# Nanobody mutants against a Paraburkholderia glycosyltransferase family 25 protein

Target sequence: MRAFIISLKDSQCESNKEIASILEQGRFEANFIDAVYGPGLSAKEYFVAVRKYFNAGNSLVTPSELGCALSHKKAYEAFLRTGDSHALILEDDVILEANACEKIQRIMGQFGNFEGYLHLGGIEGLLESFGRVGGTICCEVPPVFKVNRSDLRYLYRTVGYVISSAFAKKIVNLMDQDMFVIDDFSHIRQSVQIGEFYFANIVKHPVDPRASSIQSERDLKGSRRASSKLAARIYRKLAMRIEREIDIALRSREKIINQLRAIDAGSLPLE

Starting nanobody, numbered sequentially along the chain: QVQLQESGGGLVQAGGSLRLSCAASGNIFAFISIGWYRQAPGKEREFVAAIWSSGDTDYADSVKGRFTISRDNAKNTVYLQMNSLKPEDTAVYYCASYSGDYWGQGTQVTVSS

The predicted pose of the binder on its target:
Amino acid sequence: MRAFIISLKDSQCESNKEIASILEQGRFEANFIDAVYGPGLSAKEYFVAVRKYFNAGNSLVTPSELGCALSHKKAYEAFLRTGDSHALILEDDVILEANACEKIQRIMGQFGNFEGYLHLGGIEGLLESFGRVGGTICCEVPPVFKVNRSDLRYLYRTVGYVISSAFAKKIVNLMDQDMFVIDDFSHIRQSVQIGEFYFANIVKHPVDPRASSIQSERDLKGSRRASSKLAARIYRKLAMRIEREIDIALRSREKIINQLRAIDAGSLPLE
Amino acid sequence: QVQLQESGGGLVQAGGSLRLSCAASGNIFAFISIGWYRQAPGKEREFVAAIWSSGDTDYADSVKGRFTISRDNAKNTVYLQMNSLKPEDTAVYYCASYSGDYWGQGTQVTVSS
């Protein structure tokens, strides 16, 4: 299976050489994708790309968020040119532990005919949001969960995932119509009706908040949403509070984080 | 919505040249990958050439070295320069988005022997 590594850095830099070495030892063909530097886009390119998503009442896409989305689009197009059924997509700040590739290969051996998006983790520093993500286990060794569709709004990051070709093609088609924040999985789900979202806790992400240029722009922006009609904003906030209270009262043991903690406590060994 | 329109087709003698144009209307053309396809009478539509949003190009083996695809993002246009034309190149030529959701109307290319 091919892996596509999105990087602004030279593929020959030490961190990228390390990622490539780990992937090749794990029987992945490593392919580097030159990332789009979003802040380097012209104002015309930026405004044209983001205006439709913003006018629909969503948050303003930052320059770095646009660059990230375009970079993932480049990776999808490179993947689709191969004719392969699935690809591993990585950002260059991924942390691959020694057994990560073996775990991914084991998942693909047991579950490799899946249609959709397999999120591989990297949720460090996001425990408040990720703690609200529920799912149903569908593979046990290593654990893979089907993510509850209503909880996709709490799932973030694109540091590592496996994607099917049909799902990637649908995302490219959606991007040809309107650019969006690439980890807005709820937005993707609303428009792409094939496949499912899955989660496995395989890869890591740096915990330093300053390690991500996307997070720095989001912090300066002060909000995930730039504007919306006042009534729509109030409705969304109320709906989120109601869903949080229901989640706390009724669904705590369905949360993926709690299921993973039970596995780590020795309920099931992780191989 | 992206809309695509071909032009530049016509009748040409073998060994001649034509330049096809694919004009796009849409707000994000620079980020869209565009391909040329052709269909001869009684045959299935076949891939000819593609230019990706990255700027990378791909060609069918039958046209490599004779055809050149390019894009002008300022004009929202993709070009197919066709040189050393052969009777076997006779077809209706279509431009399309890579996703396959947006197609032009087609332009006839006829290469006489």

All structures and outcomes here were computed, so each verdict reflects a predicted interface and none comes from an assay.

## N27I + S33T

Swapping in N27I + S33T left the nanobody a stronger predicted binder, and this mutant became the template, the design to which further changes were made. In CDR1, N27 had grazed target V48, whereas I27 grazed target D176. T33 kept the hydroxyl hydrogen bond that S33 had made to target E77. Binder Y98 also gained contact with target K169. These modest shifts did not show which change helped.

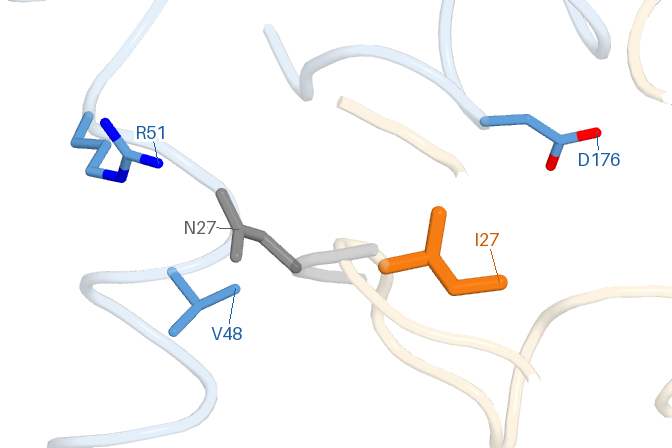
N27I near target V48, R51 and D176, with the old side chain gray, the new one orange and target residues blue. In every panel, a dashed line is a polar contact in that particular model; only those that persist from model to model count as bonds in the text.

## D58T + D101G

Carrying D58T + D101G, the binder formed a weaker predicted interaction than the template did. In CDR2, neutral T58 only brushed target R81, where D58 had formed a salt bridge. In CDR3, glycine gave up the hydrogen bond and packing of D101 against target N173. A new hydrogen bond from binder S99 to target D176 apparently did not compensate, and the template was kept.

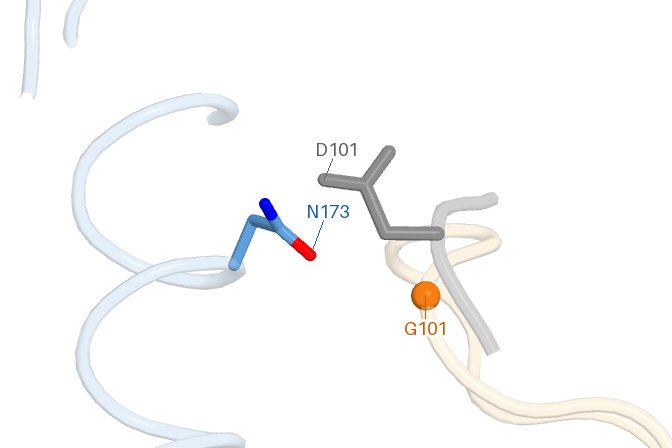
D101G beside target N173.

## D58E

With D58E made, the binder was predicted to bind far worse. The template's D58 formed a salt bridge with target R81, but the mutant could not be placed reliably on the target. Glutamate keeps the charge and adds a methylene, which suggested that the site depended on the reach of the acid as well as its charge.

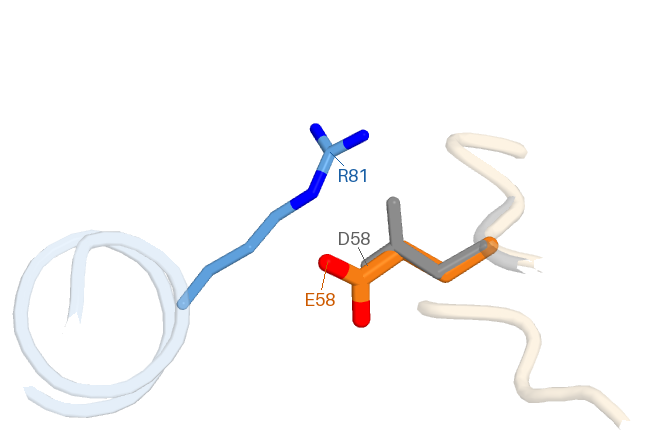
D58E and target R81, with the mutant laid onto the template's pose.

## F31E

The read on F31E was a large loss in predicted affinity. In CDR1, F31 had rested against target V36 and L70 while its backbone hydrogen-bonded to target K73. The mutant had no dependable binding mode. A carboxylate would probably be costly to bury against those hydrophobic side chains, even with a lysine nearby.

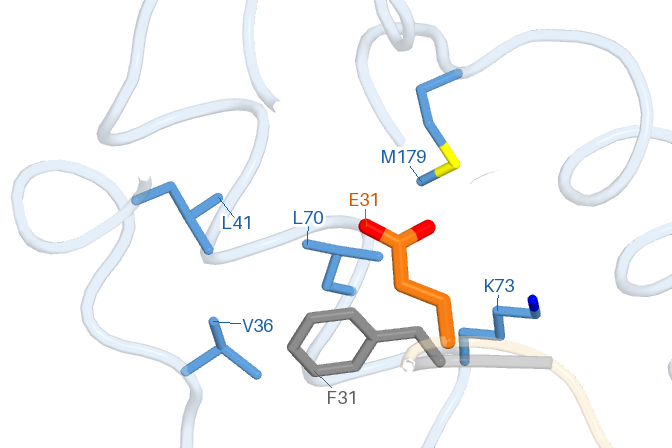
F31E laid onto the template's pose, among target V36, L41, L70, K73 and M179.

## I27L + F31Y + I32R

Under I27L + F31Y + I32R, the modelled interface became far weaker, and the mutant's position on the target was uncertain. In the template, I27 had skimmed target D176, I32 had leaned on that same residue, and F31 had met target V36 and L70. Tyrosine may have brought a hydroxyl into a nonpolar site, or arginine may have crowded the interface, but the three changes could not be separated.

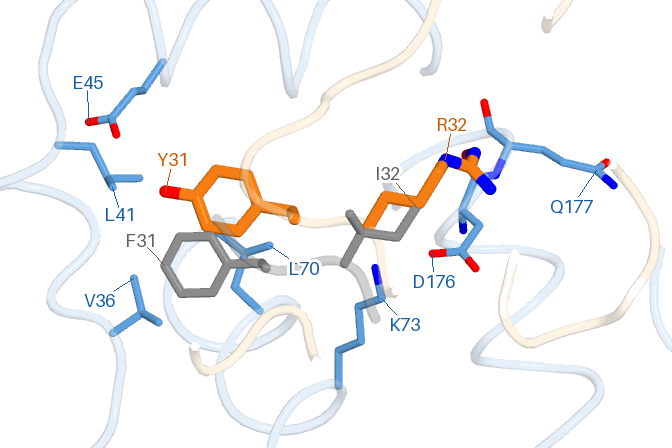
F31Y and I32R with target V36, L41, E45, L70, K73, D176 and Q177.

## F31I + S53N

Introducing F31I + S53N left a far weaker predicted binder, with no trustworthy pose. The changes removed the ring that lay against target V36 and L70, along with the CDR2 hydroxyl that hydrogen-bonded to target E77. Asparagine can also donate a hydrogen bond, but its larger amide may not have fitted the same geometry. Either change could have been responsible.

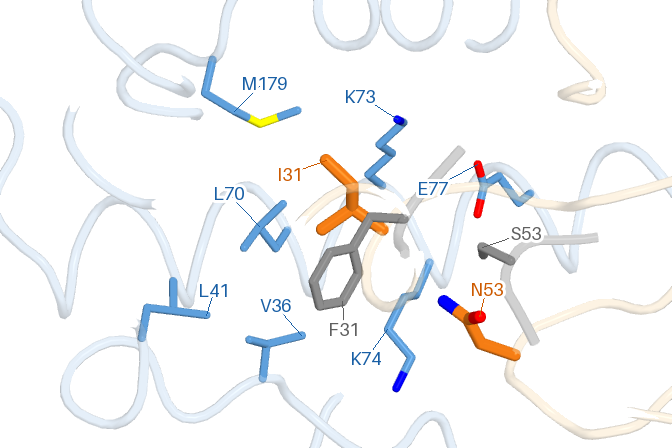
F31I and S53N with target V36, L41, L70, K73, K74, E77 and M179.

## I28L + A30R

With I28L + A30R, the binder formed a stronger predicted interaction than the template did, and both changes were carried forward. In CDR1, I28 had contacted target A49, whereas L28 settled against target E45 and L70. A30 had made no consistent contact, but R30 reached target E45 and formed a salt bridge. The gain plausibly came from leucine joining the hydrophobic patch around L70, from the new charge pair, or from both.

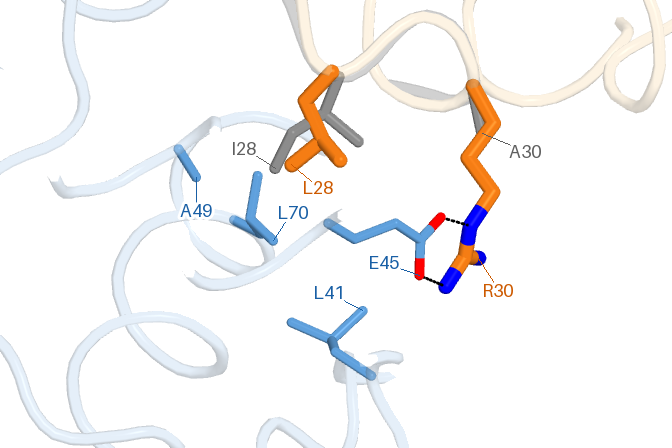
I28L and A30R with target L41, E45, A49 and L70.

## F31I

When F31I was made alone, predicted binding was far worse, and no reliable complex emerged. In this template, F31 spanned target V36, L41 and L70 and kept its backbone hydrogen bond to target K73. Hydrophobicity was therefore not enough. A shorter, β-branched side chain probably could not cover the surface that the flat ring did.

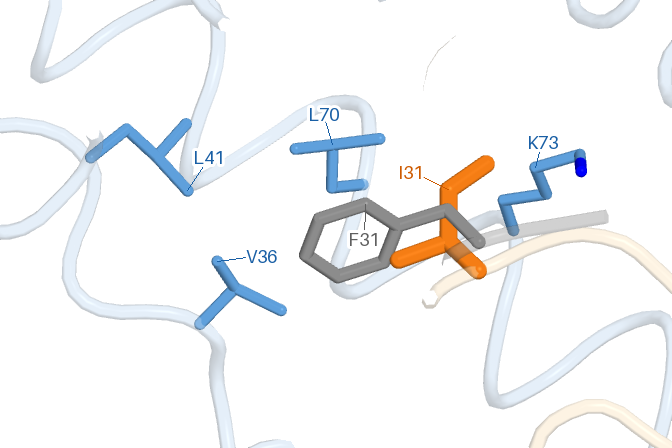
F31I with target V36, L41, L70 and K73.

## D101L + Y102Q

D101L + Y102Q came out with no real difference in predicted affinity, so the template stayed. In CDR3, D101 had hydrogen-bonded to target Q177, and Y102 had lain against the same residue. L101 only brushed target N173 and Q177, and Q102 made only slight contact with Q177. Either the lost contacts were worth little or the two changes offset each other.

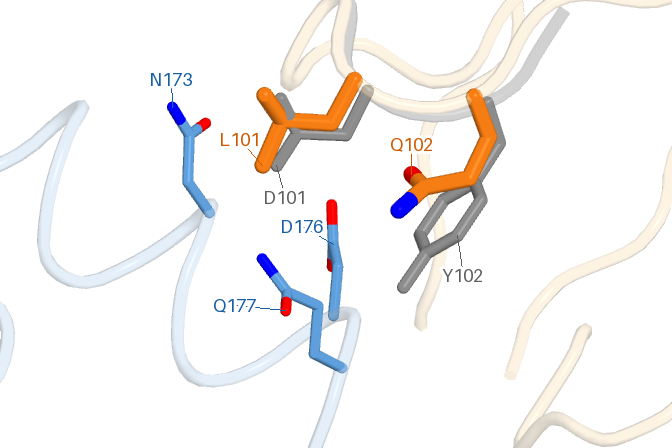
D101L and Y102Q with target N173, D176 and Q177.

## F31L + D58A

Under F31L + D58A, the predicted interface became far weaker, with no well-defined placement. Leucine replaced the ring that covered target V36, L41 and L70, while alanine removed the acid paired with target R81. Both positions had already proved sensitive to single changes, so the loss could not be assigned to one.

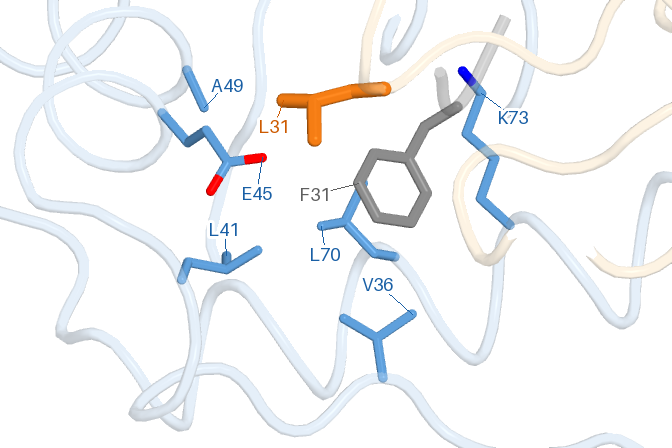
F31L with target V36, L41, E45, A49, L70 and K73.

## I27N + L28I

Swapping in I27N + L28I left a far weaker predicted binder that could not be positioned with confidence. These changes restored the starting residues while retaining R30. I27 had only skimmed target V48 and D176, whereas L28 had sat against target E45 and L70. Binder R30 evidently could not sustain the interface without at least one of them, though the contacts did not explain so large a drop.

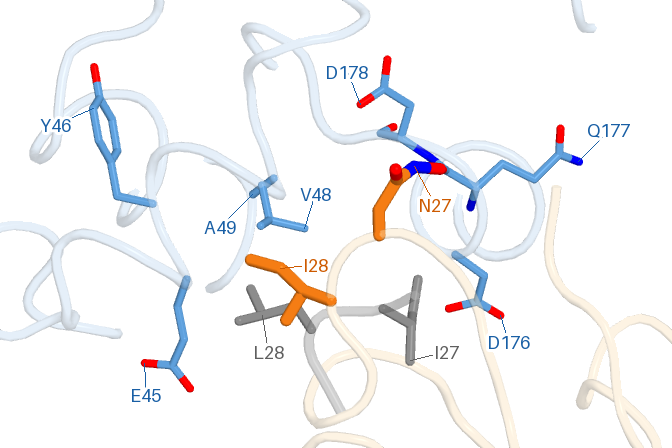
I27N and L28I with target E45, Y46, V48, A49, D176, Q177 and D178.

## D101V

Carrying D101V, the binder formed a stronger predicted interaction, and this mutant became the template. D101 had hydrogen-bonded to target Q177, and V101 nestled against that residue instead. A compact nonpolar side chain may have fitted this helical surface while avoiding the cost of desolvating an acid. Glycine and leucine had made only glancing contact here, although each had come with a second change.

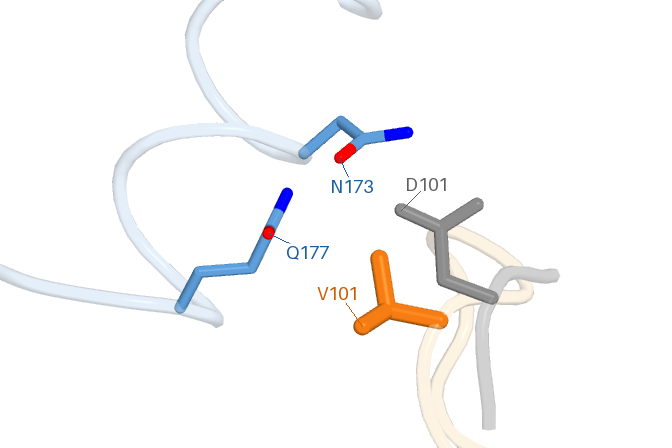
D101V with target N173 and Q177.

## R30A + S53G

With R30A + S53G made, the binder was predicted to bind far worse, and its pose was unresolved. Alanine could not form the salt bridge of R30 with target E45, and glycine lacked the hydroxyl through which S53 bonded to target E77. Earlier templates had held a pose with A30, which pointed tentatively to S53G, but neither change was tested alone.

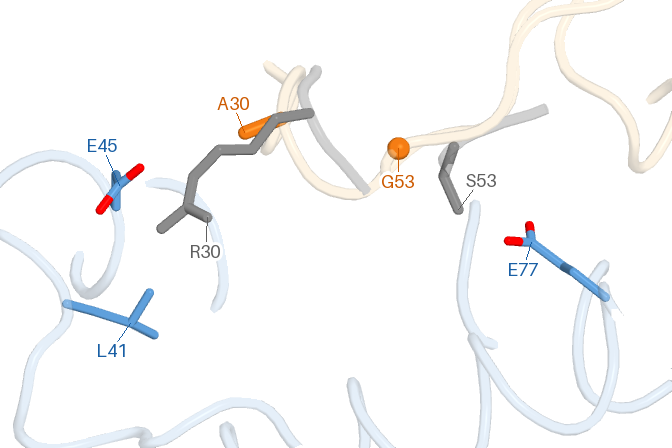
R30A and S53G with target L41, E45 and E77.

## F31I + Y98F

The read on F31I + Y98F was a large loss in predicted affinity. I31 kept the backbone hydrogen bond to target K73 and contacted K73 and L70, but it missed target V36 and L41, which F31 had reached. In CDR3, F98 lay against target L80, where Y98 had met target K169. Binder I32 also lost contact with target D176. Since F31I alone had been very damaging, incomplete coverage of the hydrophobic patch was the likeliest cause.

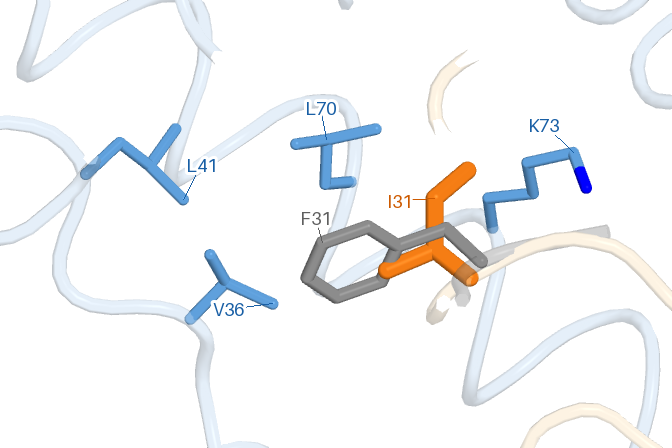
F31I with target V36, L41, L70 and K73.

## G26E + T33S + Y98L

Under G26E + T33S + Y98L, the modelled interface became stronger, and this mutant became the template. In CDR1, G26 had grazed target V48 and R51, and E26 grazed only V48. Restoring S33 preserved the hydrogen bond to target E77. L98 gave up the contact of Y98 with target K169 and found no lasting partner. Elsewhere, binder R30 gained packing against target E45, as did binder S99 against target V172. The benefit may have been indirect, through small loop adjustments, and could not be credited to one change.

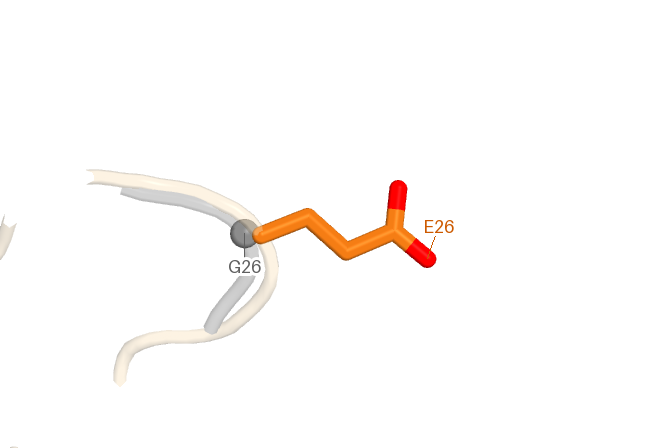
Close-up of G26E, with no target residue near enough to be drawn.

## R30N + F31M

Introducing R30N + F31M left a far weaker predicted binder, and the template was kept. R30 had both rested against target E45 and formed a salt bridge with it, whereas the shorter, neutral N30 hardly reached it. M31 retained contact with target L70 and the backbone hydrogen bond to target K73 but, like I31, missed target V36 and L41. Both losses may have contributed.

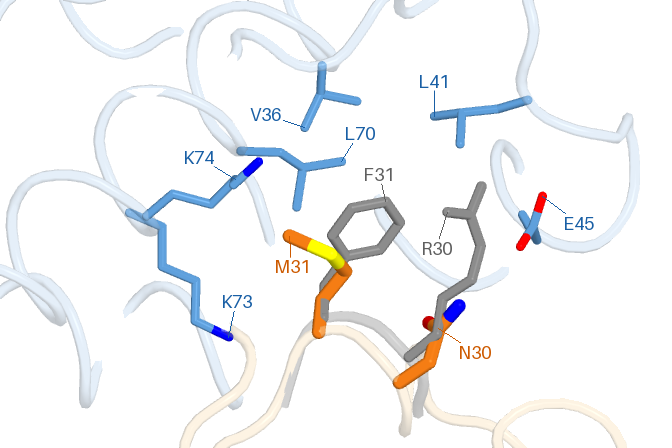
R30N and F31M with target V36, L41, E45, L70, K73 and K74.

## The best design

The best design was the G26E + T33S + Y98L mutant, which differed from the start by G26E + N27I + I28L + A30R + Y98L + D101V. It was predicted to bind far better than the starting nanobody, and its interface was modelled with confidence.

Final sequence: QVQLQESGGGLVQAGGSLRLSCAASEILFRFISIGWYRQAPGKEREFVAAIWSSGDTDYADSVKGRFTISRDNAKNTVYLQMNSLKPEDTAVYYCASLSGVYWGQGTQVTVSS

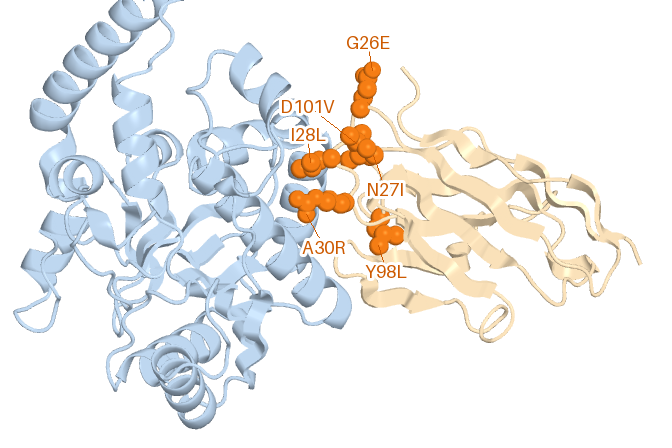
The final complex, with the target pale blue, the binder pale orange and side chains that differ from the start as orange spheres.

## What the predictions favored

In CDR1, the predictions favored phenylalanine at 31, bridging target loop residues V36 and L41 and helical L70, with its backbone bonded to target K73. Beside it they favored L28 against target E45 and L70, and a long, positive R30 paired with E45, although those two arrived together. Binder I32 rested against target D176.

Target E77 took hydrogen bonds from small hydroxyl side chains, with serine or threonine at binder position 33 and serine at 53. Binder W52 lay across target E77 and R81, and R81 was further held by binder D56, D58 and the backbone of T57. W52, D56 and T57 were never varied.

In CDR3, the predictions favored a compact valine at 101 against target N173 and Q177. Binder S99 contacted target V172 and hydrogen-bonded to N173 and D176, while binder Y102 bonded to the backbone of D176. Position 98 needed no steady target contact.

The clearest things to avoid were replacing F31 and altering D58, even to glutamate. Every mutant that did either was predicted to bind worse, as were those that replaced S53, removed R30, introduced R32 or reverted positions 27 and 28, though these last were only tested as combined changes.